# Designing a nanobody against a Fic/DOC family protein

The surface covered by this nanobody consists of two loops and parts of the neighbouring helices on a Fic/DOC family protein from Methanomethylovorans. It mixes hydrophobic side chains, exposed backbone and charged groups. Nothing here is measured: all structures and binding outcomes are computed predictions.

Target sequence: MYIVTADNIKDIHDEVIANSGGSPGVLIIGTLEHISFECNRKQRAFVKAAVALHGVVTMHPFFDGNKRTGLAIAYVILRSHGYELQAEEEDIIDFLLQVACYKVDLKGVEEWFRKSTVRA

Starting nanobody: QVQLQESGGGLVQAGGSLRLSCAASGRTFSRYNMGWFRQAPGKEREFVTAIISNGGSTNYADSVKGRFTISRDNAKNTAYLQMNSLKPEDTAVYYCAGKEVDGGESYDGPVYWGQGTQVTVSS

Residues are numbered sequentially along each chain, without an antibody numbering scheme. Every mutation is in the binder, and each trial is compared with the reference, the best design so far.

## 1. Val101Thr

Val101, in CDR3, only grazes the target's His60. The Val101Thr variant's predicted affinity stays about level with the reference, so the starting design is kept. Thr101 gains a backbone hydrogen bond to His60, but swapping a methyl for a hydroxyl on the same branched shape seems to matter little.

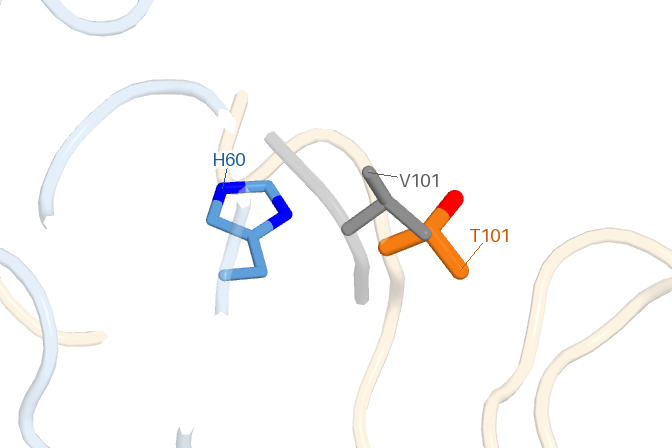
Val101Thr beside the target's His60, with the old side chain gray, the new one orange and target residues blue. These views use one predicted model apiece and draw its polar contacts as dashes; the text counts only contacts that most of the models share.

## 2. Lys99Arg

Lys99, in CDR3, rests against target Phe63 and forms a salt bridge with target Asp64. Bearing Lys99Arg, the binder is predicted to bind less strongly, and no reliable pose emerges. Arginine keeps the charge, but its broad guanidinium group may not fit where lysine's slender chain does.

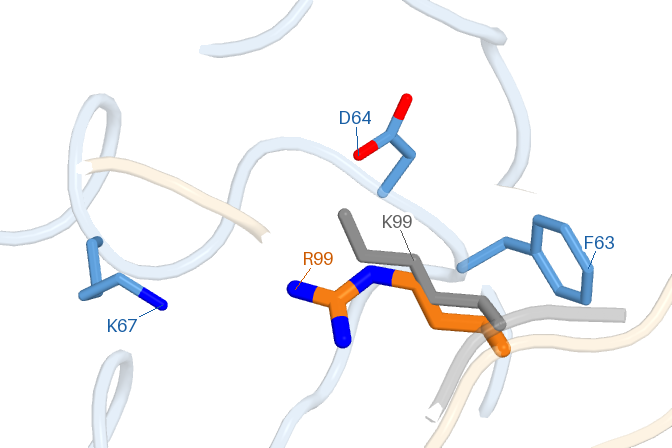
Lys99Arg with target Phe63, Asp64 and Lys67.

## 3. Asn59Tyr and Tyr107Gln

Asn59, in CDR2, hydrogen-bonds to the backbone of target Val26 and touches Val26 and Leu27. Tyr107, in CDR3, lies against target Lys67, Arg68, Ile93 and Leu96. Introducing Asn59Tyr and Tyr107Gln is expected to lower binding sharply. The variant cannot be placed with confidence. Loss of the backbone hydrogen bond is a plausible cause, but the two mutations cannot be separated.

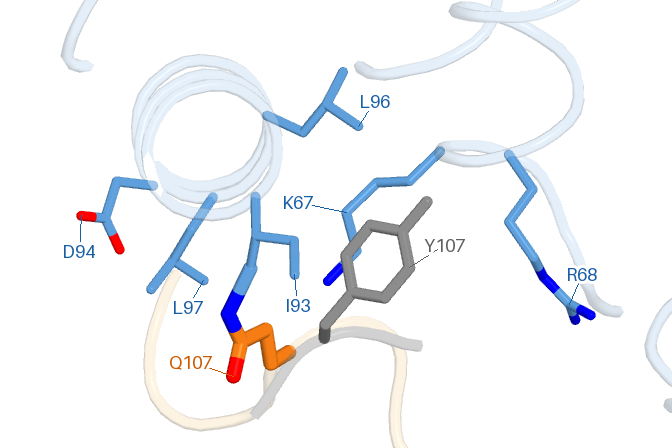
Tyr107Gln near target Lys67, Arg68, Ile93 and Leu96.

## 4. Ser57Phe and Asp108Tyr

Ser57, in CDR2, brushes target Leu27 and Ile28, while Asp108, in CDR3, forms a salt bridge with target Arg68. With Ser57Phe and Asp108Tyr, the computed verdict is impairment. Phe57 leans on Ile28, and Tyr108 touches Arg68 without the salt bridge. The added hydrophobic contact may not repay the lost polar one, although either ring could be responsible.

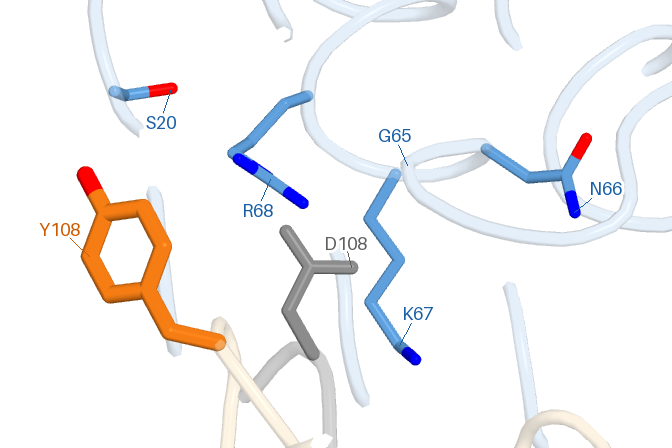
Asp108Tyr near target Gly65, Asn66, Lys67 and Arg68.

## 5. Gly35Arg

Gly35, in CDR1, makes only marginal contact with target Phe63. The Gly35Arg variant's predicted affinity sinks far below the reference, and its binding mode is uncertain. Glycine probably leaves room for the Phe63 ring, which a long, charged side chain would crowd.

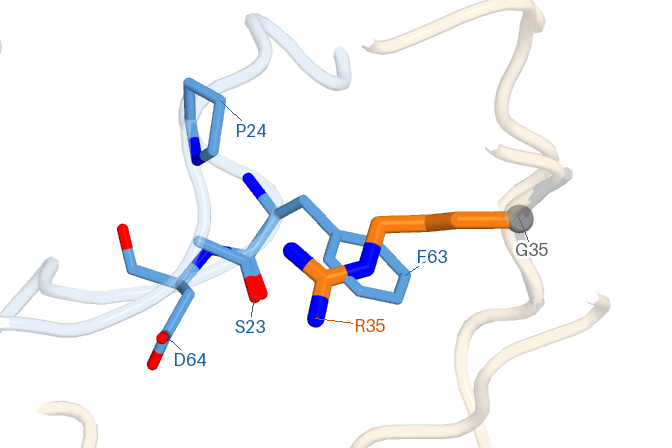
Gly35Arg, laid onto the earlier design's pose, with target Ser23, Pro24, Phe63 and Asp64.

## 6. Asp102Asn

Asp102, in CDR3, lightly touches target His60, Lys67 and Ala100. Bearing Asp102Asn, the binder is expected to bind with about unchanged strength, and the mutation is not kept. Asn102 rests on Ala100 and hydrogen-bonds to His60 and the Ala100 backbone, while its own backbone bonds to Lys67. These contacts do not explain the flat result; perhaps they merely replace bonds to water.

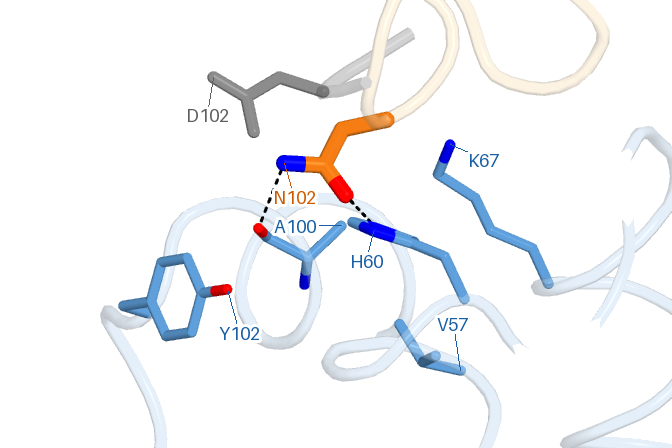
Asp102Asn with target His60, Lys67 and Ala100.

## 7. Asn59Tyr and Tyr107Val

Asn59 again gives up its amide, which bonds to the target's Val26 backbone, and Tyr107 its ring, which spans target Lys67, Arg68, Ile93 and Leu96. Introducing Asn59Tyr and Tyr107Val is predicted to lower binding greatly, with no dependable pose. Asn59Tyr is shared with trial 3 and is therefore a suspect, but neither trial isolates it.

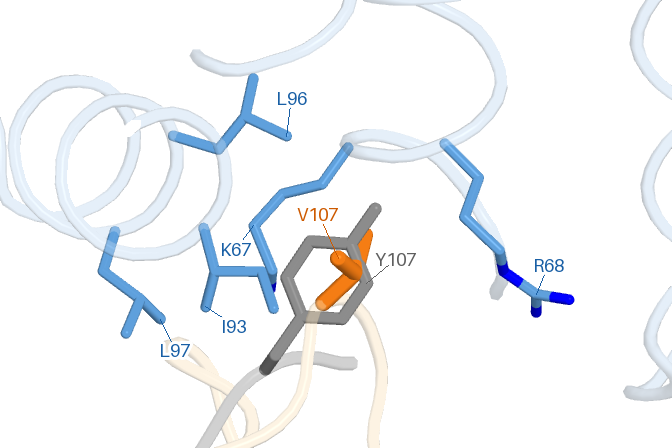
Tyr107Val near target Lys67, Arg68, Ile93, Leu96 and Leu97.

## 8. Val101Asn

Val101 is the CDR3 residue at the edge of contact with target His60. With Val101Asn, the predicted verdict is improvement, and this variant becomes the reference. Asn101 now sits against His60. Since threonine changes little, polarity alone is an unlikely explanation; asparagine's longer reach and lack of beta-branching may suit the imidazole better.

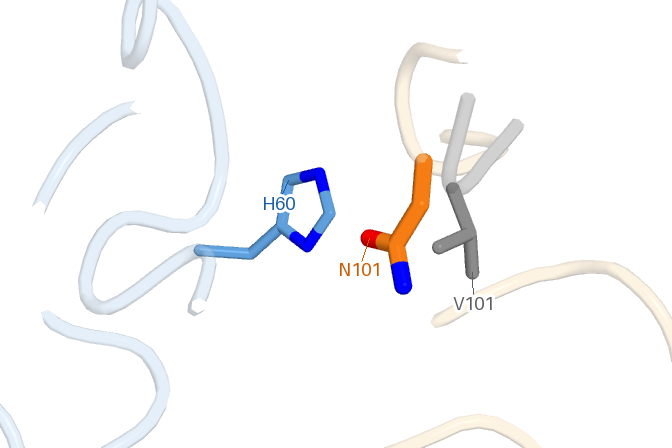
Val101Asn beside target His60.

## 9. Ile52Trp

Ile52, in CDR2, lies on target Leu27 and Ile28. The Ile52Trp variant's computed affinity falls well below the reference. Trp52 keeps both contacts and reaches target His60, and binder Ser57 settles on Ile28. However, binder Asn101 loses His60 and binder Asp102 loses target Lys67, suggesting that the large indole pushes CDR3 aside.

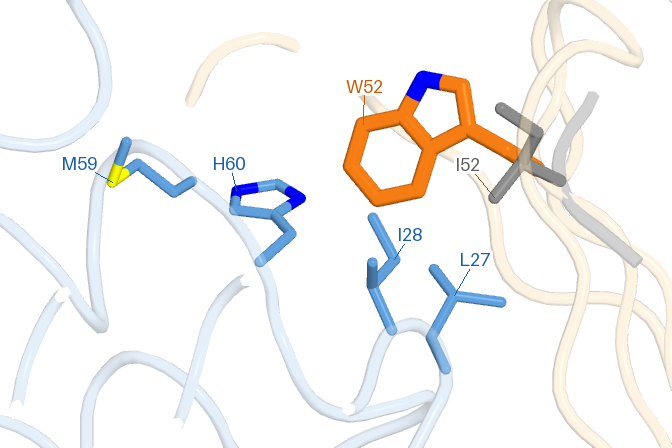
Ile52Trp with target Leu27, Ile28, Met59 and His60.

## 10. Val111Tyr

Val111, in CDR3, fits against target Phe63 and Asp64. Bearing Val111Tyr, the binder is predicted to bind much less strongly, and no trustworthy complex is obtained. The space beside this target loop probably admits a compact side chain but not a phenol ring.

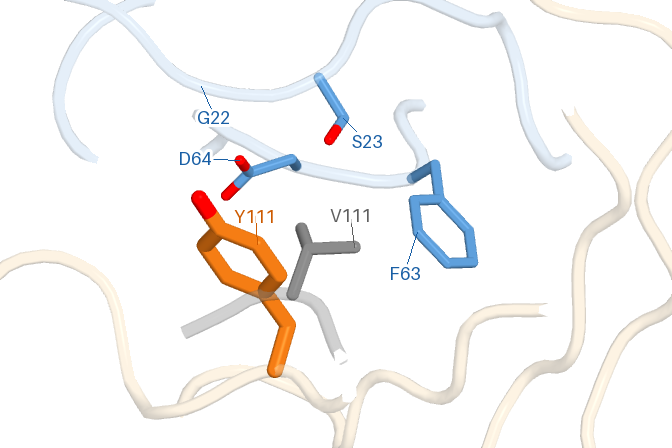
Val111Tyr with target Gly22, Ser23, Phe63 and Asp64.

## 11. Asp108Leu

In the current reference, Asp108 sits close to the like charge of target Asp64. Introducing Asp108Leu is expected to lower binding severely, leaving the pose unresolved. Leucine removes the repulsion, but it probably puts a group unable to hydrogen-bond among charged target residues. The result with Tyr108 in trial 4 is compatible with a dislike of bulky, largely hydrophobic groups here.

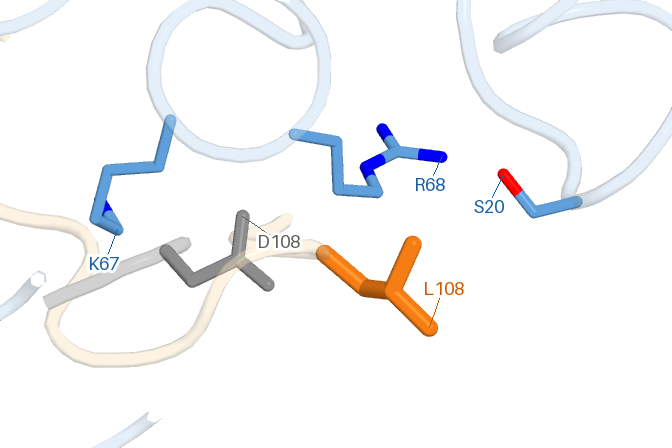
Asp108Leu, laid onto the earlier design's pose, with target Ser20, Lys67 and Arg68.

## 12. Asn33Tyr and Ile52Leu

Asn33, in CDR1, touches target Leu27 and Phe63, and Ile52 touches target Leu27 and Ile28. With Asn33Tyr and Ile52Leu, the modelled verdict is severe impairment. Both positions keep their partners, Tyr33 also hydrogen-bonds to target His60, and binder Ala50 meets Phe63. Yet Asn101 and Asp102 lose target His60 and Lys67, respectively. As in trial 9, a ring reaching His60 may displace CDR3, though Leu52 could also contribute.

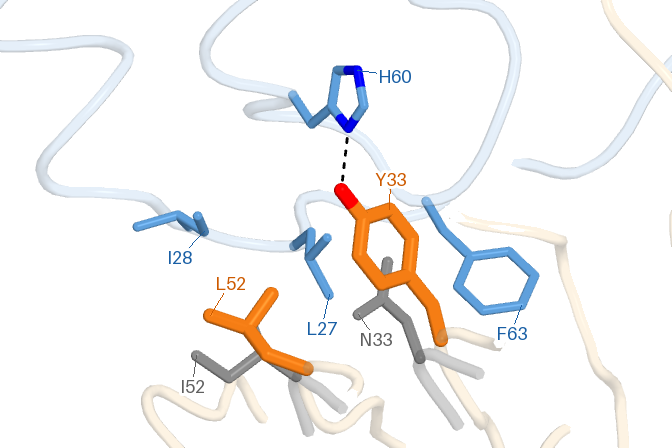
Asn33Tyr and Ile52Leu with target Leu27, Ile28, His60 and Phe63.

## 13. Gly35Met

Gly35 lies just within reach of target Phe63. The Gly35Met variant's predicted affinity drops far beneath the reference, without a credible pose. Methionine is neutral and flexible, yet fares as poorly as arginine, so volume is a likelier problem than charge.

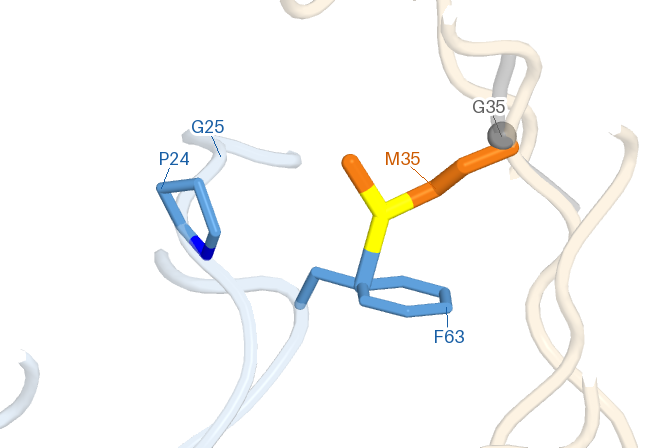
Gly35Met with target Pro24, Gly25 and Phe63.

## 14. Ser57Met

Ser57 skims target Leu27 and Ile28. Bearing Ser57Met, the binder is computed to bind less strongly. Met57 rests on Ile28, but binder Lys99 loses packing against target Asp64, and Asp102 against target Lys67. Extra bulk here may shift the binder slightly, which would also fit the result with Phe57 in trial 4.

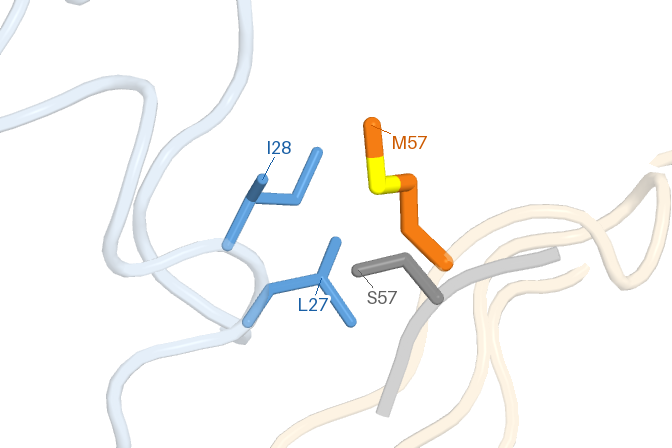
Ser57Met beside target Leu27 and Ile28.

## 15. Ile52Thr and Asp108Asn

Ile52 covers target Leu27 and Ile28, and Asp108 lies near the negative charge of target Asp64. Introducing Ile52Thr and Asp108Asn is predicted to raise binding, and both pass into the reference.

The smaller Thr52 keeps both partners, Ser57 gains Ile28, and Asn108 touches and hydrogen-bonds to target Arg68. The amide plausibly relieves repulsion while retaining the polarity that leucine lacks, but neither mutation can be credited alone. The Lys99 and Asp102 contacts lost in trial 14 are lost here too, so their loss alone does not decide the outcome.

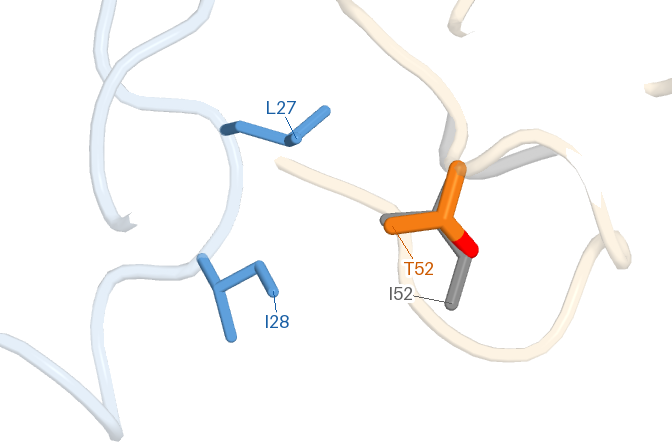
Ile52Thr beside target Leu27 and Ile28.

## 16. Tyr107Leu

Tyr107 stretches across target Lys67, Arg68, Ile93 and Leu96. With Tyr107Leu, the predicted verdict is improvement, and the variant becomes the reference.

Leu107 touches only Lys67, but binder Asn108 gains a hydrogen bond to target Asp64 and framework Phe47 reaches target Pro24. Binder Asp102 also comes near the like charge of Asp64. A smaller side chain may let the binder seat better overall. The ring is evidently dispensable in this design, adding to the suspicion on Asn59Tyr in trials 3 and 7, though glutamine and valine are never tested alone.

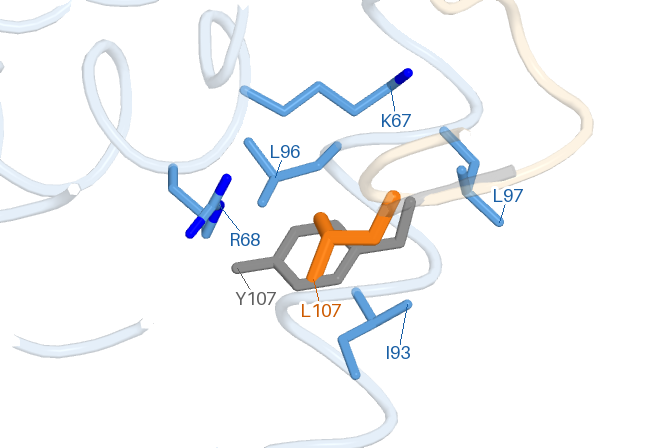
Tyr107Leu with target Lys67, Arg68, Ile93, Leu96 and Leu97.

## The final design and what the target favors

The best design carries Ile52Thr, Val101Asn, Tyr107Leu and Asp108Asn. It is predicted to bind far better than the starting nanobody, with a confidently modelled interface.

Final nanobody: QVQLQESGGGLVQAGGSLRLSCAASGRTFSRYNMGWFRQAPGKEREFVTAITSNGGSTNYADSVKGRFTISRDNAKNTAYLQMNSLKPEDTAVYYCAGKENDGGESLNGPVYWGQGTQVTVSS

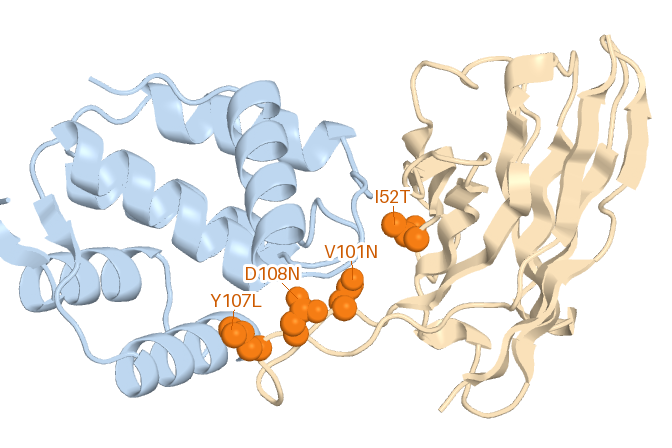
The whole final complex, with the target pale blue, the binder pale orange and the side chains that differ from the start as orange spheres.

The predictions favor a close fit around target Phe63, which is surrounded by binder Asn33, Phe37, Ala97, Lys99 and Val111. They favor glycine at binder position 35, compact valine at 111, and lysine over arginine at 99 for the salt bridge to target Asp64.

Along the target loop from Ser23 to Ile28, framework Phe37 and Phe47 supply aromatic packing. The favored CDR2 uses modest side chains: Thr52 and Ser57 against the hydrophobic patch, and Asn59 bonded to the target's Val26 backbone.

On the polar side, the predictions favor asparagine at binder position 101 against target His60, and leucine at 107 against target Lys67, which also bonds to the backbone of binder Gly103 and Ser106. At 108, the favored design has a neutral amide that hydrogen-bonds to target Asp64, Arg68 and the Gly65 backbone.

The predictions argue against added bulk near target Phe63 and Ile28, large rings that reach target His60, and hydrophobic residues at binder position 108. On this surface they reward side chains that fit the available space, and extra contacts alone are a poor guide.